# Fitting a nanobody to a cytoplasmic protein from Enterobacterales

A phenylalanine on a surface loop is the landmark of this site on the target, a cytoplasmic protein from Enterobacterales. The site also offers hydrophobic strand residues, a tryptophan and several basic side chains.

Target sequence: MQGADIQRIAIEAAERLPAAESSYPFGPAHQVYKVCGKVFLLLTVLRGVPIITLKCQPQQAELHRAIYPSITAGYHMNKQHWITVYPGDALSEGLIQQLVGDSYQQVVKGIPASRRPVWVG

Starting nanobody: QVQLVESGGGSVQPGGSLRLSCVVSGYTSGITMIGWFRQVPGKGLEWVSGIAVADGTPYYADSVKGRFTISQDNAKNTVYLQMNSLKPEDTAMYYCAAFDFDDDGSDLTIYWGKGTQVTVSS

Backbone model:
Amino acid sequence: MQGADIQRIAIEAAERLPAAESSYPFGPAHQVYKVCGKVFLLLTVLRGVPIITLKCQPQQAELHRAIYPSITAGYHMNKQHWITVYPGDALSEGLIQQLVGDSYQQVVKGIPASRRPVWVG
Amino acid sequence: QVQLVESGGGSVQPGGSLRLSCVVSGYTSGITMIGWFRQVPGKGLEWVSGIAVADGTPYYADSVKGRFTISQDNAKNTVYLQMNSLKPEDTAMYYCAAFDFDDDGSDLTIYWGKGTQVTVSS
């Protein structure tokens, strides 16, 4: 899976999530998605390589790094709770969608229920 | 807490060079990006350049690419912006900014310096 596909799929997944908002706080090369002021997805072009960085439970982060050569500890983020996804042949669209959704849920879980996004249901 | 102090601004003729410095004090391990923004009177704030603190990867706005070079000296907690081939349109107040993520990594804070003036005129 190429970096442009990874970023396109991640953006499409993030845009479907309730109250997800994007901005470019440090220039056009760094897109940030937040929910209720909390970051759950970063998109960066690192030395010409499009990558994404996501929050992940430490045990799952360790598992993904062990399974996928193109998944590493988070670029410039807490290494235990964040992963970075580089281009790689073993990646699938479903995995990227799952990683984005899981990151969003991890961030929302840390927000008091009264301040979480309003859900349909 | 985290403080950023810019220096190196001044007046220069078109085609000239200046080097801006941003000294960071109160540094935390959560600072991930440091960069430069500029403001021209009557216009909004424009991102100019940034550097990833962990590995020194530079980023540039298209308007300055090839003319400006960002670098860091970790021993001095300083980020530099070397500005070459300066043009009158580079005239602005230049601000240093730092991205700081909390221990969890989901809270982003941006710290700003006070700015340093760059004027390019004949």

Every structure here is computed, and every verdict on binding is predicted from a modelled interface, not measured. Numbering is sequential along each chain and follows no antibody scheme. All mutations are in the binder and are made on the template, the best design so far, which changes only where stated.

## Mutant 1

Q: What does p.Tyr59Lys do in CDR2?

A: It is predicted to be very harmful. Tyr59 rests against target Ala29 and His30 and hydrogen-bonds to the backbone of target Val45. With lysine, no reliable binding pose emerges, probably because a flexible, charged chain cannot replace the ring and its hydroxyl.

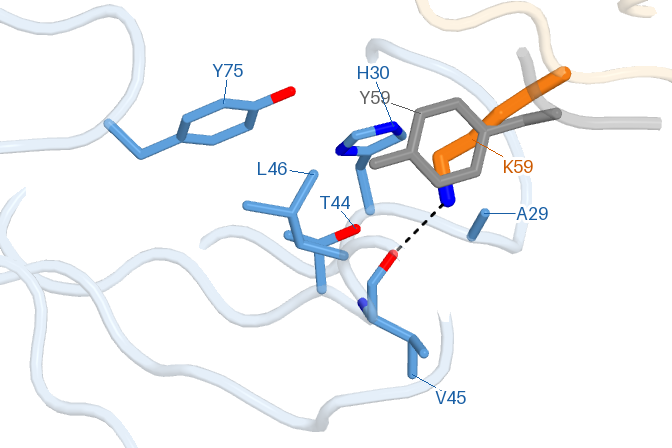
Mutation p.Tyr59Lys, old side chain gray and new orange, with target residues including Ala29, His30 and Val45 in blue. The close-ups each come from a single predicted structure, whose polar contacts are dashed; the text follows the consensus of the predictions, so the two can differ.

## Mutant 2

Q: How does p.Phe101Tyr/p.Asp104Thr fare in CDR3?

A: It ranks lower. Phe101 lies against hydrophobic target Val39, Leu42 and Met77, while Asp104 forms a salt bridge with target Lys55. Burying a hydroxyl or removing the charge could be responsible, but the mutant's pose is uncertain.

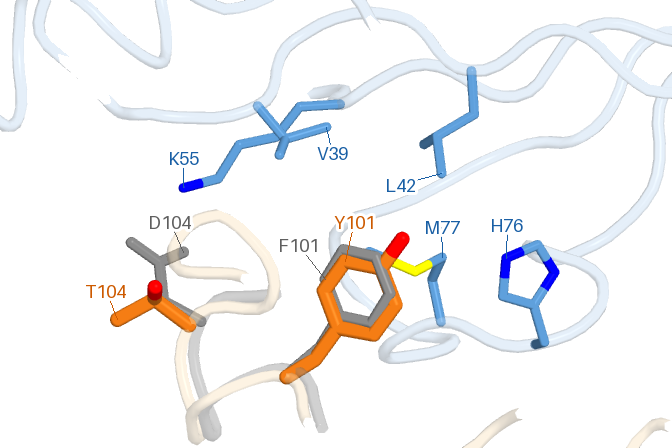
Mutations p.Phe101Tyr/p.Asp104Thr with target Val39, Leu42, Lys55 and Met77.

## Mutant 3

Q: What follows from p.Ser106Gly/p.Ile110Thr in CDR3?

A: The pair is predicted to be harmless. Gly106 loses serine's packing against target Lys38 but keeps the backbone hydrogen bond with target Val39, which needs no side chain. Thr110 gives up only a faint touch on target Pro25.

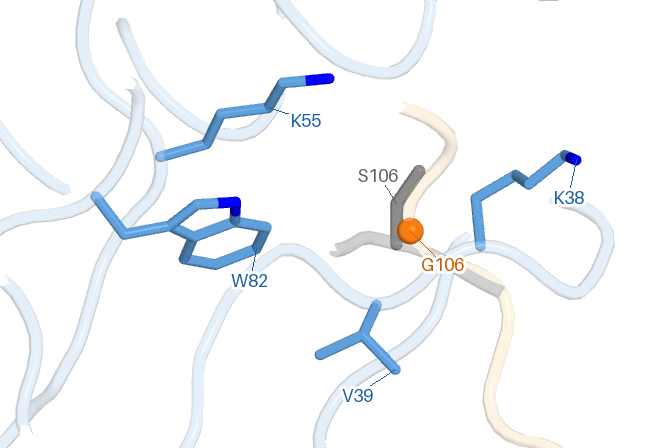
Mutation p.Ser106Gly with target Lys38, Val39 and Trp82.

## Mutant 4

Q: Where does the CDR2 pair p.Asp55Glu/p.Tyr59Asp rank?

A: Far lower, with no dependable pose. Asp55 pairs with target Arg47 and hydrogen-bonds to target Tyr75, a geometry that the longer glutamate may disturb. Losing the Tyr59 ring could also suffice, as mutant 1 suggests.

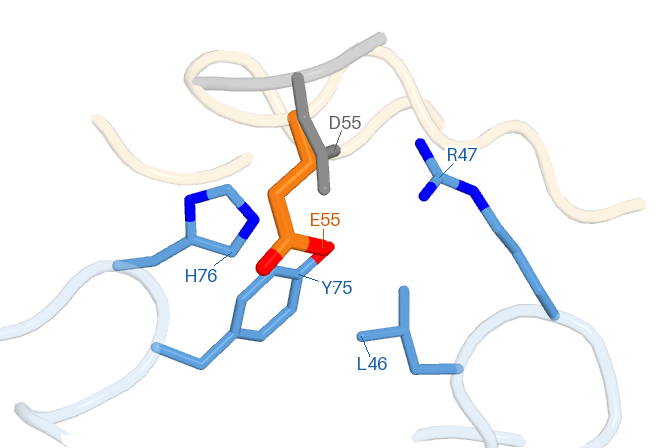
Mutation p.Asp55Glu laid onto the template's pose, with target Arg47, Tyr75 and His76.

## Mutant 5

Q: What is expected of p.Asp103Pro/p.Ser106Ala in CDR3?

A: It is expected to help, and becomes the template. Pro103 trades a backbone hydrogen bond with target Asn78 for one with Trp82, and packs against target Lys79 and Trp82. Ala106 keeps serine's contacts and adds packing on target Val39 and Trp82. Nonpolar surface around the tryptophan plausibly explains the gain, though neither mutation can be credited alone.

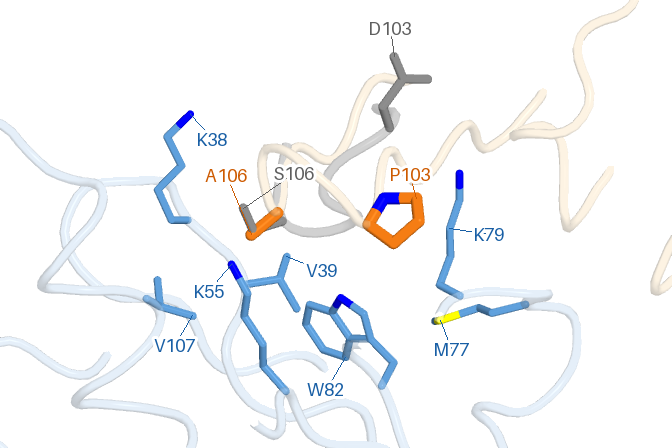
Mutations p.Asp103Pro/p.Ser106Ala with target Lys38, Val39, Lys79 and Trp82.

## Mutant 6

Q: How does p.Asp55Ile/p.Ala106Ile, spanning CDR2 and CDR3, compare?

A: It ranks far lower and cannot be placed reliably. Ile55 cannot make aspartate's hydrogen bond to target Tyr75. Branched Ile106 may be too bulky where alanine meets target Lys38, Val39 and Trp82. Either mutation could dominate.

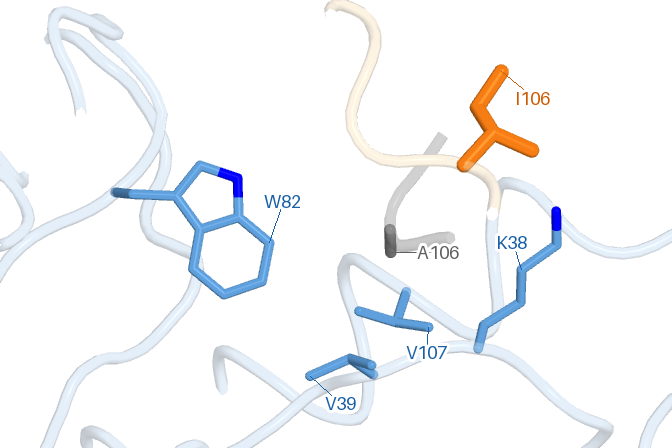
Mutation p.Ala106Ile laid onto the template's pose, with target Lys38, Val39 and Trp82.

## Mutant 7

Q: What happens with p.Phe99Ala in CDR3?

A: This mutation is predicted to be helpful and joins the template. Phe99 contacts target Pro25 and Phe26, the landmark phenylalanine. Alanine retains only Phe26, which binder Ile110 now reaches too. Removing a rigid ring may let the target loop settle more comfortably against the binder.

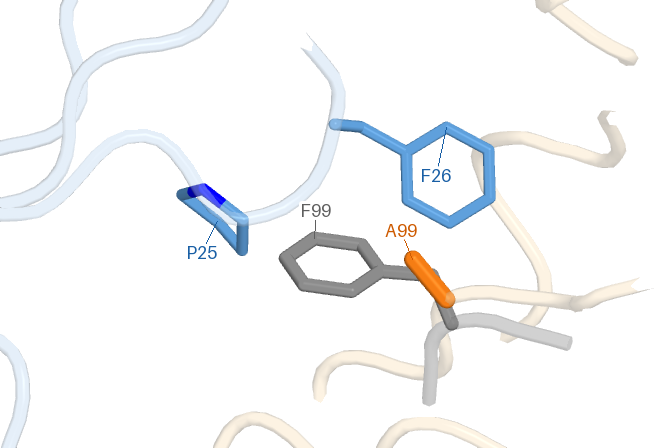
Mutation p.Phe99Ala with target Pro25 and Phe26.

## Mutant 8

Q: What does p.Thr57Asp do in CDR2?

A: The ranking is about unchanged. Like threonine, aspartate leans on target Arg47, and it adds a hydrogen bond to that residue's backbone. The cost of stripping water from a carboxylate may cancel the benefit.

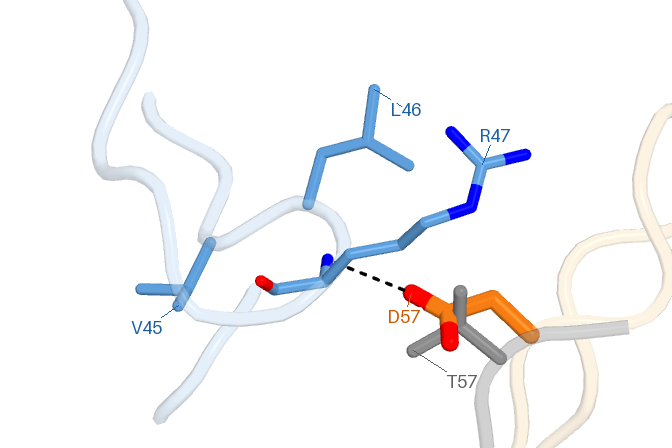
Mutation p.Thr57Asp with target Val45, Leu46 and Arg47.

## Mutant 9

Q: How does p.Pro103Ser fare in CDR3?

A: It is expected to hurt. Serine keeps proline's packing and backbone hydrogen bond with target Trp82, and adds contacts with target Met77 and Asn78, including a hydrogen bond. Contacts therefore do not explain the decline. Proline's rigidity may hold the loop in a useful shape.

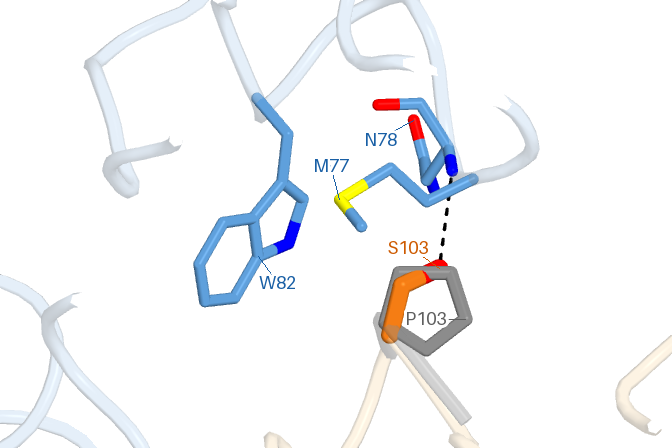
Mutation p.Pro103Ser with target Met77, Asn78 and Trp82.

## Mutant 10

Q: What follows from p.Met33Phe/p.Ile34Val in CDR1?

A: These are predicted to be harmless, with no clear gain. Phe33 covers target Phe26 and His30 as methionine does, and residue 34 only grazes that phenylalanine either way. The hydrophobic replacements seem to do the same job.

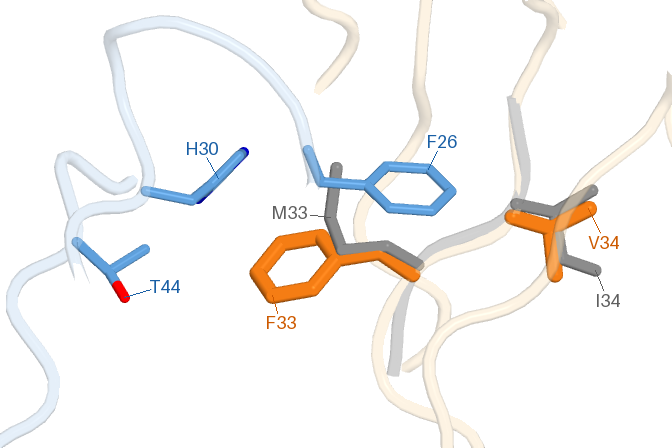
Mutations p.Met33Phe/p.Ile34Val with target Phe26, His30 and Thr44.

## Mutant 11

Q: Where does p.Thr57Asp/p.Leu108Phe, in CDR2 and CDR3, rank?

A: Lower than the template. Asp57 again bonds to the backbone of target Arg47 and is neutral alone, which points to Phe108. Its ring extends beyond leucine's partner, target Pro25, to Val32, Val39 and Leu42. Meanwhile binder Trp47 loses target Phe26, and binder Tyr59 loses target His30, suggesting that the added bulk shifts the nanobody.

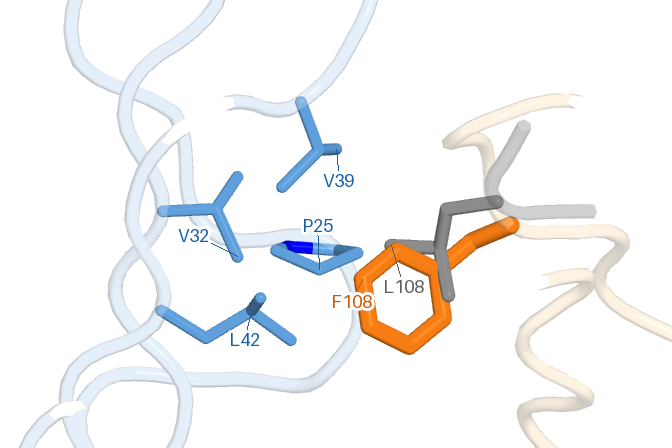
Mutation p.Leu108Phe with target Pro25, Val32, Val39 and Leu42.

## Mutant 12

Q: What is expected of p.Ala99Ser/p.Leu108Asn in CDR3?

A: It is expected to hurt badly. Ser99 still meets target Phe26, but Asn108 loses leucine's packing and merely brushes target Pro25, Lys34 and Val39. Both mutations put polar groups beside largely nonpolar surface, a likely mismatch, although their shares cannot be separated.

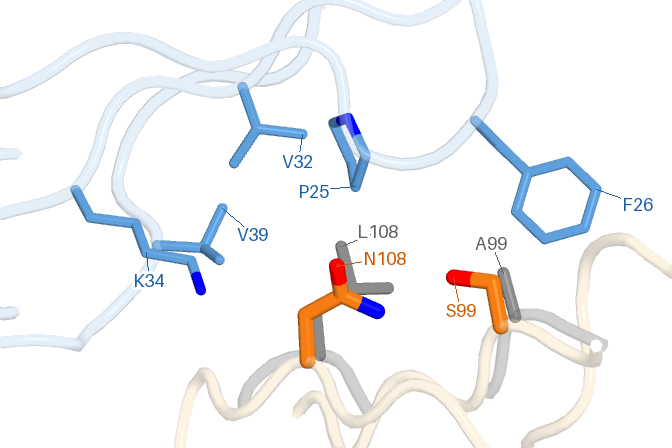
Mutations p.Ala99Ser/p.Leu108Asn with target Pro25, Phe26, Lys34 and Val39.

## Mutant 13

Q: How does p.Ser29Tyr/p.Ala99Leu, in CDR1 and CDR3, compare?

A: It ranks about level. Tyr29 turns a glancing contact with target His76 into a backbone hydrogen bond. Leu99 reaches target Pro25 as well as Phe26, but binder Leu108 shifts off that proline and binder Ile110 leaves that phenylalanine. Gains and losses appear to balance.

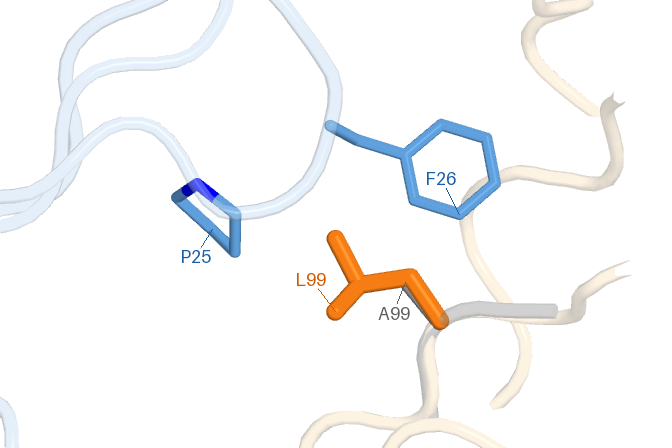
Mutation p.Ala99Leu with target Pro25 and Phe26.

## Mutant 14

Q: What happens with p.Ser29Phe/p.Thr57Ile, in CDR1 and CDR2?

A: This mutant ranks higher and becomes the template. Ile57 keeps the contact with target Arg47 and adds hydrophobic packing on Leu46, while Phe29 makes no lasting target contact. Binder Asp55 exchanges its salt bridge with target Arg47 for a hydrogen bond to His76. Ile57 is the likelier contributor, but no mutant isolates it.

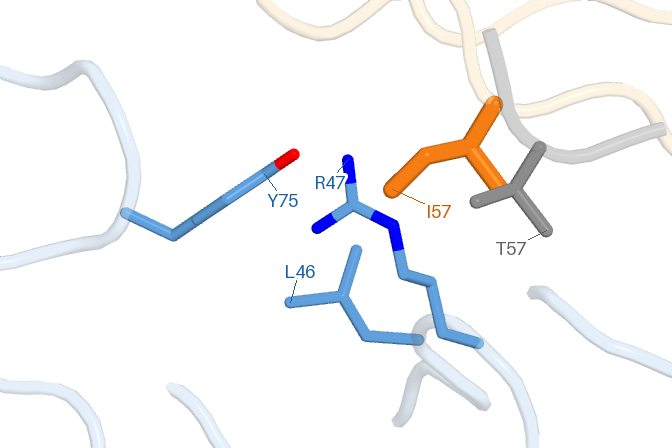
Mutation p.Thr57Ile with target Leu46, Arg47 and Tyr75.

## Mutant 15

Q: What does p.Asp55Asn/p.Asp104Phe do, in CDR2 and CDR3?

A: It is predicted to be strongly harmful. Asn55 loses aspartate's hydrogen bonds to target Tyr75 and His76, hinting that the carboxylate matters. Asp104 only skims target Lys55, whereas Phe104 bonds to it through the binder backbone and touches target Asn78. However, binder Phe101 loses target Leu42, so either mutation may contribute.

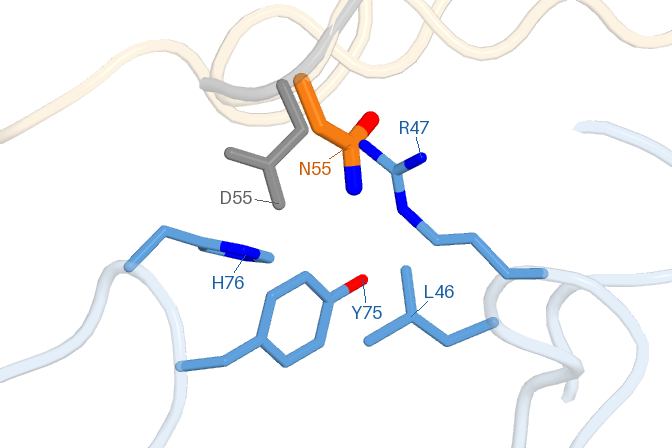
Mutation p.Asp55Asn with target Leu46, Arg47, Tyr75 and His76.

## What the target wants

The best design is mutant 14, which ranks far higher than the start and has a confidently modelled interface. It carries p.Ser29Phe/p.Thr57Ile/p.Phe99Ala/p.Asp103Pro/p.Ser106Ala.

Final nanobody: QVQLVESGGGSVQPGGSLRLSCVVSGYTFGITMIGWFRQVPGKGLEWVSGIAVADGIPYYADSVKGRFTISQDNAKNTVYLQMNSLKPEDTAMYYCAAADFDPDGADLTIYWGKGTQVTVSS

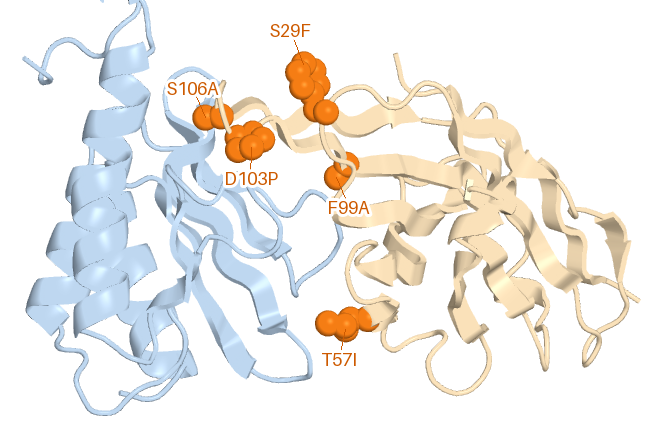
The final complex, target pale blue and binder pale orange, with side chains that differ from the start as orange spheres.

The predictions favor a nonpolar cradle for target Pro25 and Phe26, built from binder Met33, Phe37, Trp47, Ala97, Ala99, Leu108 and Ile110. Position 99 does better with alanine than phenylalanine, and seems to tolerate leucine. Position 108 appears to suit leucine over an aromatic or polar side chain.

In CDR2, they favor Tyr59 against target Ala29 and His30, Asp55 beside target Tyr75 and His76, and probably hydrophobic Ile57 on target Leu46. In CDR3, they favor Phe101, rigid Pro103 and small Ala106 around target Trp82, with binder Asp107 paired to target Lys38 in the model.

The clearest changes to avoid are lysine at 59 and serine at 103. Replacing Asp55, Phe101 or Asp104, or putting a bulky residue at 106, also looks risky, though that evidence comes from paired mutations. Extra contacts alone do not ensure stronger predicted binding.